The target is a spore coat protein from Bacillaceae: MNKELFSVFVGKGVRIGRGGHESKEGLLLGAFGTHIALFTETDGVIYFPYSHVKSLTSFAKGKLSYDEMFNTIELLPNENFVDLLNSQCRQWVKINRGGHDKIEGILLDANHEYVEISLNDELVYIATYHIKSVSFGEKFEVYERSNTTSQTLRRRK

The starting design is a 65-residue minibinder: MDTFKGEIAKEELGHILEEAQELLAEFLRENPDRFDPSSKYEIVMIRSKKIEDNLYRIKITFKPQ

A model of the two together, with the target as the first chain:
């Protein structure tokens, strides 16, 4: 799958995949250099690297319940997937969508080879190429007050 | 980094990135004393919130490239 194909469907309702944990429906918000951004009801904006997208199905926007889904959207328009991950250090991250591949926690570091996640007093290292999808926030709200430095991470629901 | 606010209609939410880019271009043109027009700027975050049934406030955070 590639940027040129997905760019045609920006602004439209699409389904990524056709079953399994990584299959999601939503509003396609963007097609970037390495990944797409799909707004979903359940996980907010999910970012899928093109190499892990198996199929695309397009449908009419009316099929989505946009009013309830779109109270709040947060889009990170990074063109590069590693830059996207690095922009979200110290934020809650959900890597993959289910099964044994799913990991959630606080993102500590990301680079070309791996990401480091803090979860339940463990440090988890995940090969970056293994990331089928990523989303940020939701389980705990990480508070940021200003454009100035240094915030204590806070968990709230 | 700098942040400003704009508004978009519900039907434009699917094109929120394009709308944000247009709003940024307008904001930069309206603030020539604050932002060098020969510089390039990139959006780092777009956040929207519904304020009425068909109207959304968007906050756009941007920085120099």

The binder's second strand runs alongside target residues Asn71 to Pro77, pairing with them through backbone hydrogen bonds. Nearby, a binder loop meets target Gly11, and hydrophobic side chains rest against target Phe32 and Phe70. All structures and outcomes here are computed predictions, with no experimental check. Each mutant is built from, and compared with, the best design so far, called the reference.

Is the Arg47 to Met mutant predicted to bind the target more strongly?

Result: No, it is predicted to bind far more weakly. Arg47, on the binder's second strand, only grazes target Ile73 and Glu74, yet with methionine the binder has no reliable placement. Such light contacts do not explain so large a loss.

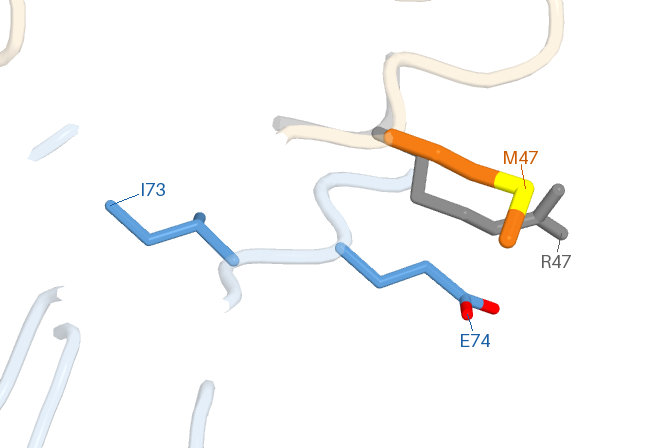
Arg47 to Met, overlaid on the reference pose, with the old side chain gray, the new one orange, and target Ile73 and Glu74 blue. Here and below, any dashes link polar atoms that lie close in one sampled model; the description keeps to bonds found in a majority of the models.

Does the Arg47 to Leu mutant hold on to the target more tightly?

Result: Seemingly not; its predicted grip loosens sharply. Leucine also leaves the binding arrangement uncertain. Both replacements remove a charge, suggesting that a hydrophobic side chain suits this position poorly.

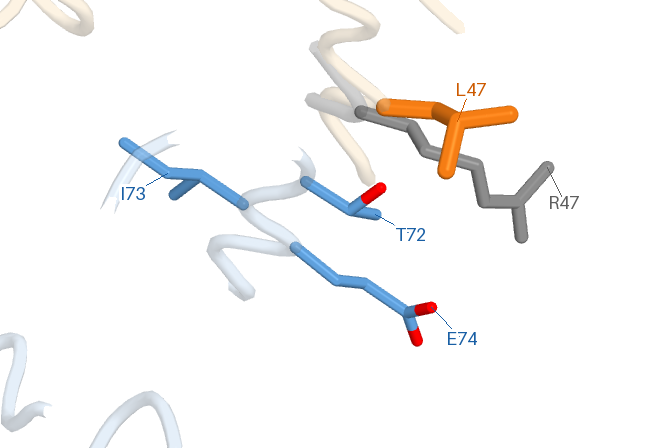
Arg47 to Leu, overlaid on the reference pose beside target Thr72, Ile73 and Glu74.

Which binds more strongly, the Ile46 to Tyr mutant or the reference?

Result: The reference, by a wide predicted margin. Binder Ile46 lies against target Leu75, and their backbones hydrogen-bond. With tyrosine no convincing complex forms, perhaps because the large ring cannot fit while the strands stay paired.

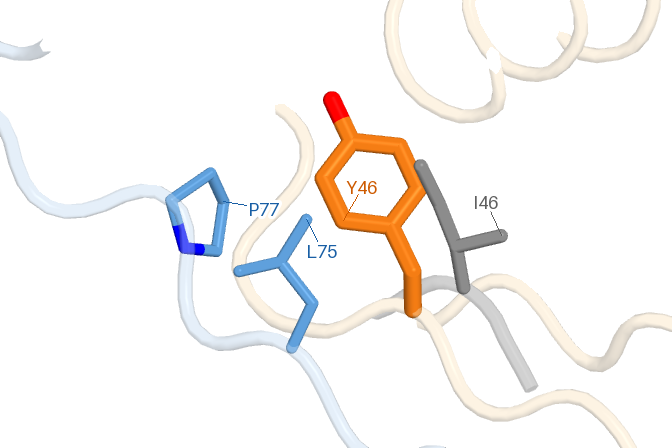
Ile46 to Tyr, with target Leu75 and Pro77.

Does the Ile46 to Ser mutant still hold on to the target as well as before?

Result: No, it is expected to hold on much less well. Its position on the target becomes uncertain. Small, polar serine probably cannot replace isoleucine's hydrophobic contact with target Leu75.

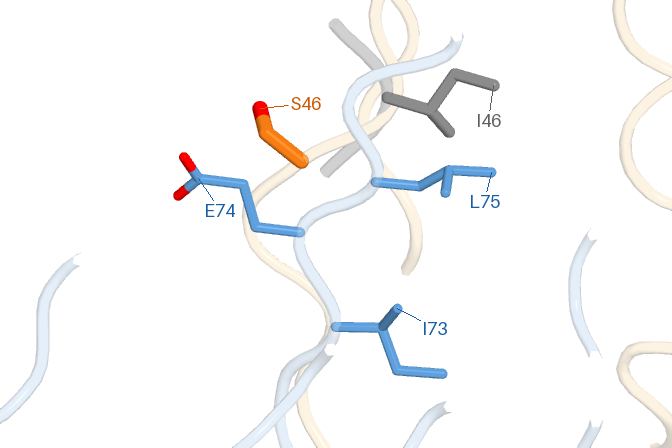
Ile46 to Ser, overlaid on the reference pose beside target Ile73, Glu74 and Leu75.

Is the Tyr56 to Val mutant predicted to bind more strongly?

Result: No, its modelled binding is much weaker. Tyr56, on the binder's third strand, rests against target Phe70. Valine keeps no lasting contact and the binder shifts, probably because the shorter side chain cannot reach that ring.

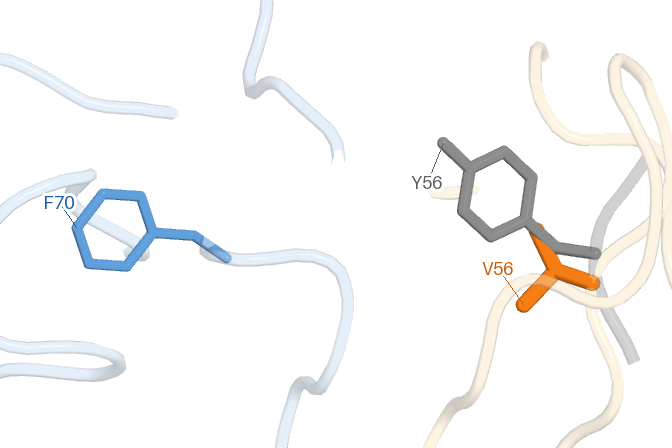
Tyr56 to Val, with target Phe70.

Does Tyr56 to Pro tighten the binder's hold?

Result: Seemingly not; the computed hold is far looser, with no dependable placement. Proline removes the aromatic partner of target Phe70. It also lacks a backbone amide hydrogen, so it may disrupt the binder's own sheet.

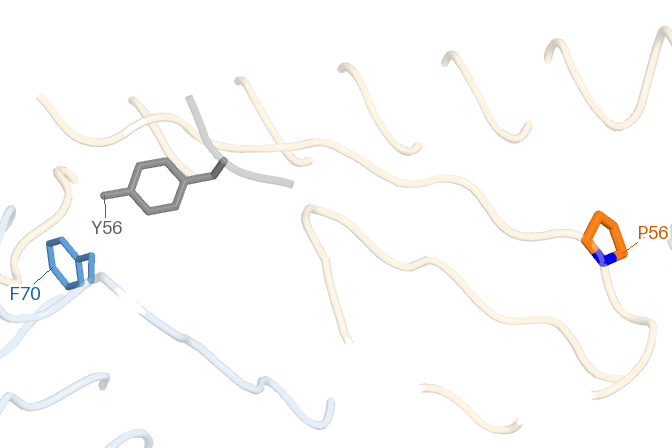
Tyr56 to Pro, overlaid on the reference pose beside target Phe70.

Set Val44 to Leu against the reference: which binds more strongly?

Result: The mutant is predicted to be stronger and becomes the reference. On the binder's second strand, valine and leucine alike only brush target Leu76 and Pro77. The contacts offer no clear reason for the gain.

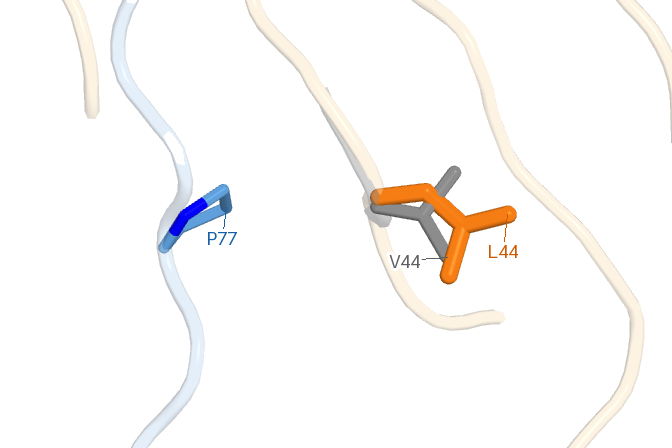
Val44 to Leu, with target Pro77.

Does the Gly14 to Asn mutant hold on as well as the new reference?

Result: No, its predicted hold is far weaker. Binder Gly14 sits in a loop and makes a backbone hydrogen bond with target Gly11. Asparagine leaves the complex poorly defined, so the loop may need glycine's small size or unusual backbone freedom.

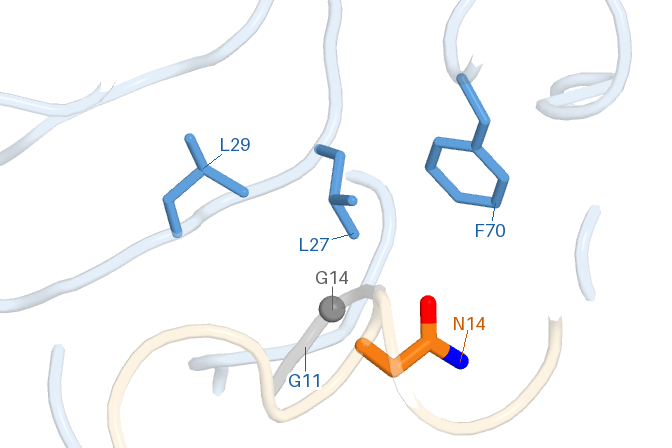
Gly14 to Asn, with target Gly11, Leu27, Leu29 and Phe70.

With Leu44 in the binder, is Ile46 to Tyr predicted to strengthen binding?

Result: No, predicted binding falls steeply. Isoleucine's backbone pairing and side-chain contact with target Leu75 again give way to an uncertain placement. The nearby mutation has not made tyrosine acceptable.

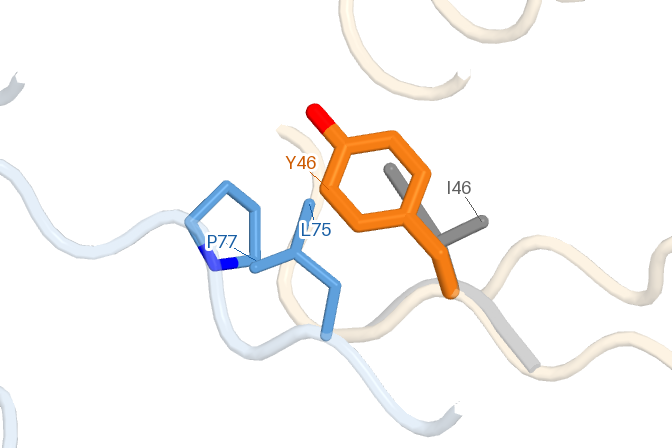
Ile46 to Tyr, overlaid on the reference pose beside target Leu75 and Pro77.

Does Arg47 to Leu give the Leu44 binder a tighter grip?

Result: Seemingly not; the modelled grip is much looser. Arginine only skims target Thr72, Ile73 and Glu74, but leucine once more yields no trustworthy complex. The loss appears in both backgrounds, still unexplained by direct contacts.

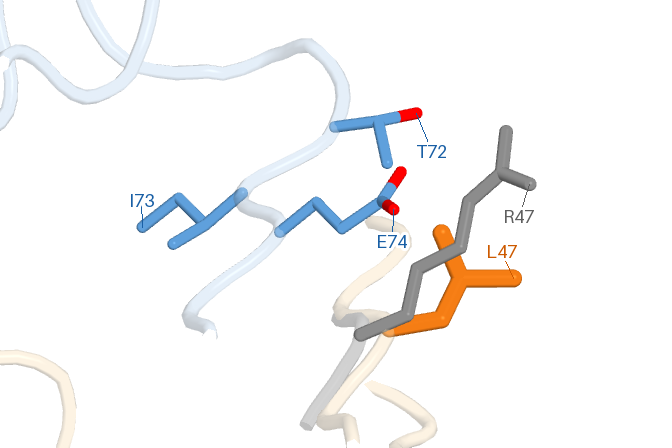
Arg47 to Leu, overlaid on the reference pose near target Thr72, Ile73 and Glu74.

Which binds more strongly, the Arg47 to Asp mutant or the reference?

Result: Neither; they are predicted to be about equal, and arginine stays. Aspartate is tolerated even though it puts a negative charge near negative target Glu74. Taken with methionine and leucine, this suggests that polarity matters more here than the sign of the charge.

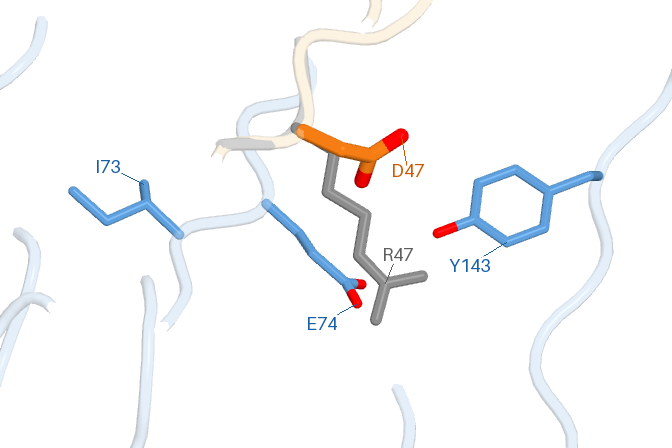
Arg47 to Asp, with the reference overlaid on the mutant pose near target Ile73, Glu74 and Tyr143.

Does the Lys50 to Val mutant hold on as well as before?

Result: No, it is predicted to hold on less well. In this reference, Lys50 on the second strand has no persistent target contact, while valine lightly meets target Glu68, Met69 and Asn71. Losing a positive charge near an acidic stretch might matter, but the contacts do not settle it.

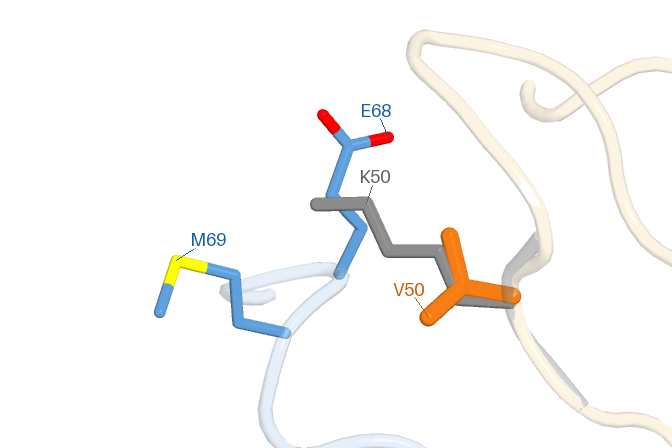
Lys50 to Val, with the reference overlaid on the mutant pose near target Glu68 and Met69.

Is the Lys49 to Ser mutant predicted to bind more strongly?

Result: Yes, its computed binding is stronger, and it becomes the reference. Lys49, on the binder's second strand, grazes target Asn71 and Thr72, whereas serine grazes only Asn71. Elsewhere, binder Leu13 now settles against target Ile73, so the smaller side chain may help indirectly by letting hydrophobic surfaces meet.

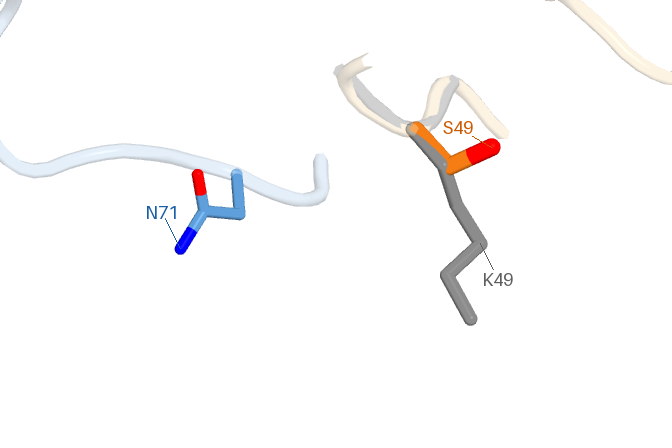
Lys49 to Ser, with the reference overlaid on the mutant pose near target Asn71.

Does the Glu12 to Asp mutant hold on more tightly?

Result: Seemingly not; its predicted grip stays similar, and the reference stands. Shortening this binder loop residue keeps its charge but loses a faint contact with target Lys157, which apparently contributes little.

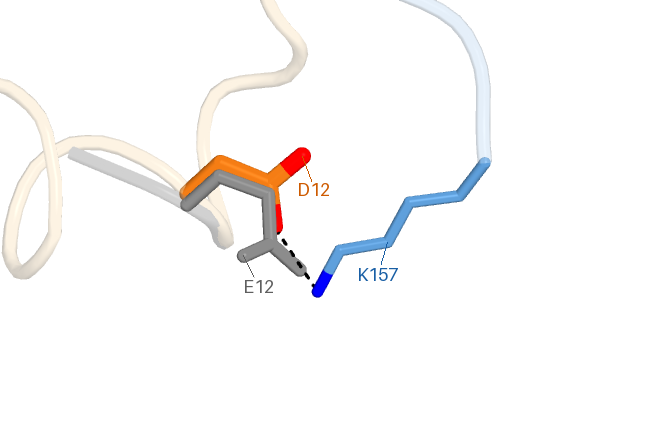
Glu12 to Asp, with target Lys157.

Set Met45 to Arg against the reference: which binds more strongly?

Result: The mutant is predicted to be stronger and takes over as the reference. Met45, on the binder's second strand, lies against target Glu74 and Leu76. Arginine keeps both contacts, reaches target Glu144, and forms salt bridges with both glutamates. Its long stem likely stands in for methionine while its positive tip complements the acidic patch.

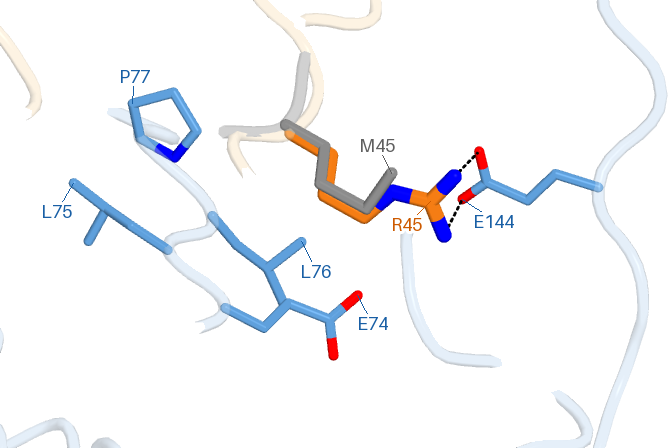
Met45 to Arg, with target Glu74, Leu75, Leu76, Pro77 and Glu144.

Does the Tyr56 to Phe mutant still hold on as well?

Result: Yes, about as well in the prediction, though it is not carried forward. Phenylalanine preserves the contact with target Phe70. Given the losses with valine and proline, the ring seems to matter and the hydroxyl seems dispensable.

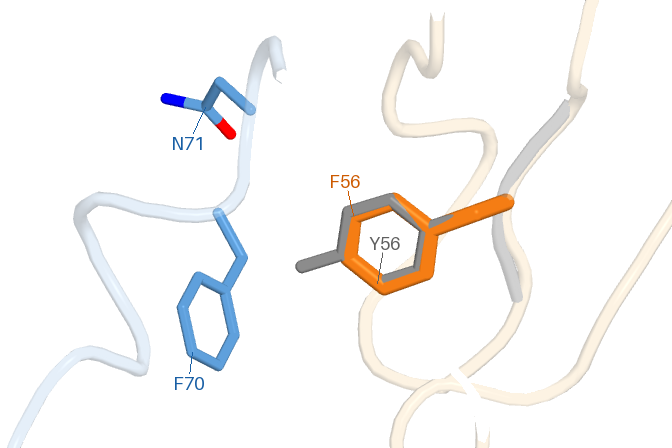
Tyr56 to Phe, with target Phe70 and Asn71.

Is the Glu26 to Ser mutant predicted to bind more strongly?

Result: No, its modelled binding is comparable, so Glu26 stays. This position on the binder's first helix loses its contact with target Leu153, while binder His15 gains one with target Val10. The changes may offset each other, or both may be minor.

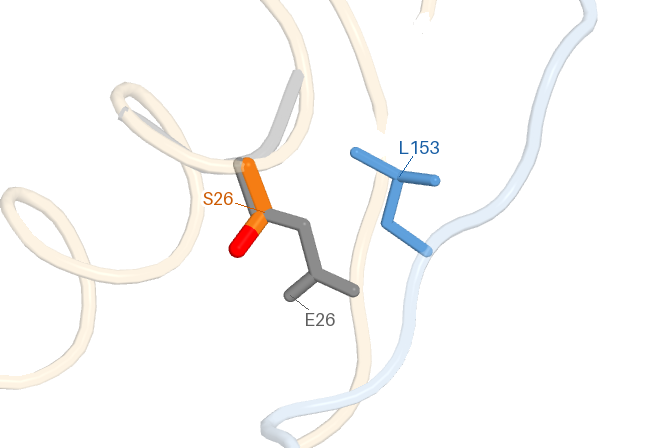
Glu26 to Ser, with target Leu153.

Does Ile8 to Met tighten the binder's hold?

Result: Seemingly not; the expected hold is similar, and the reference is unchanged. On the binder's first strand, methionine loses isoleucine's glancing contact with target Arg155. Binder Ile16 gains contacts with target Leu29 and Ile73, but these bring no evident net benefit.

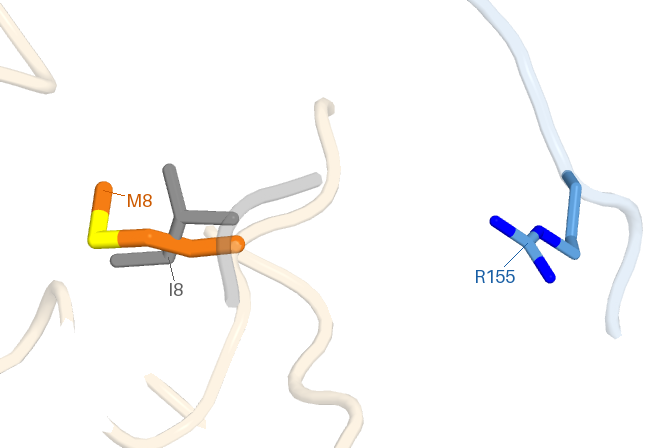
Ile8 to Met, with target Arg155.

Which binds more strongly, the Glu22 to Trp mutant or the reference?

Result: Neither; their predicted binding looks equivalent, and Glu22 is kept. This glutamate on the binder's first helix lies against target Arg155 and forms a salt bridge with it, whereas tryptophan finds no stable partner. Binder Ser48 also loses a hydrogen bond to the backbone of target Ile73, while binder His15 gains contact with target Val10. Even a well-matched salt bridge can apparently be dispensable.

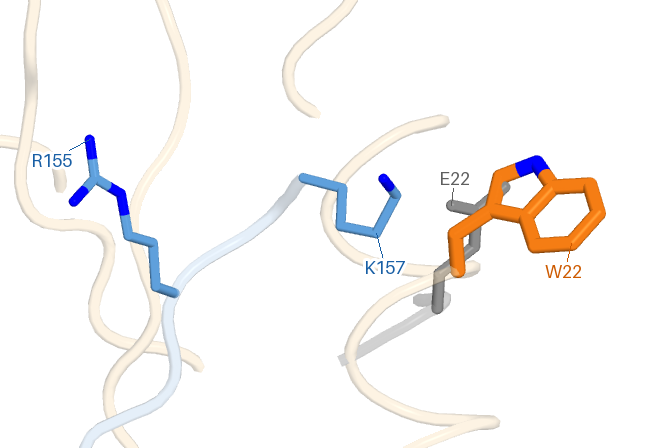
Glu22 to Trp, with target Arg155 and Lys157.

The best design overall combines Val44 to Leu, Lys49 to Ser and Met45 to Arg: MDTFKGEIAKEELGHILEEAQELLAEFLRENPDRFDPSSKYEILRIRSSKIEDNLYRIKITFKPQ

It is predicted to bind far more strongly than the starting design, with a confidently modelled interface.

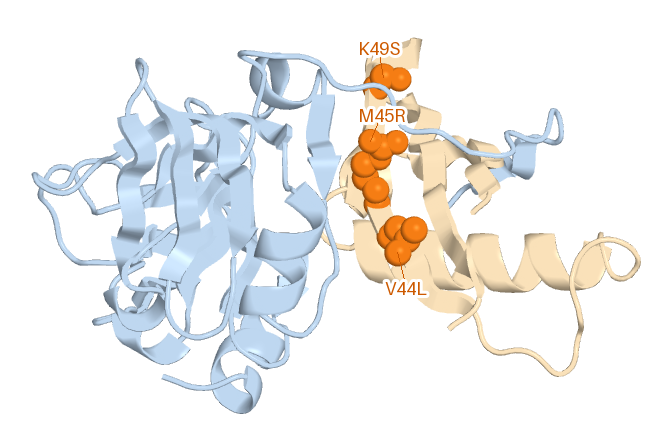
The final complex, with the target pale blue, the binder pale orange, and the mutated side chains Leu44, Arg45 and Ser49 as orange spheres.

For this target, the predictions favor a binder strand paired along target Asn71 to Leu75 through the backbones of binder Ile46, Ser48 and Lys50. Around it, they favor isoleucine at binder position 46 against target Leu75, an aromatic ring at 56 against target Phe70, and glycine at 14 beside target Gly11. Arginine at 45 suits target Glu74 and Glu144, while leucine at 44 and serine at 49 help for less obvious reasons. Binder Arg47 forms a salt bridge with target Glu74 in the final model, although aspartate does about as well in an earlier background.

The binder's first strand and helix also engage the target from Asn147 to Lys157, but the mutations tried facing that region, at binder positions 8, 12, 22 and 26, make little predicted difference. The choices the predictions argue against lie around the paired strand: methionine or leucine at 47, tyrosine or serine at 46, valine or proline at 56, asparagine at 14 and, less severely, valine at 50.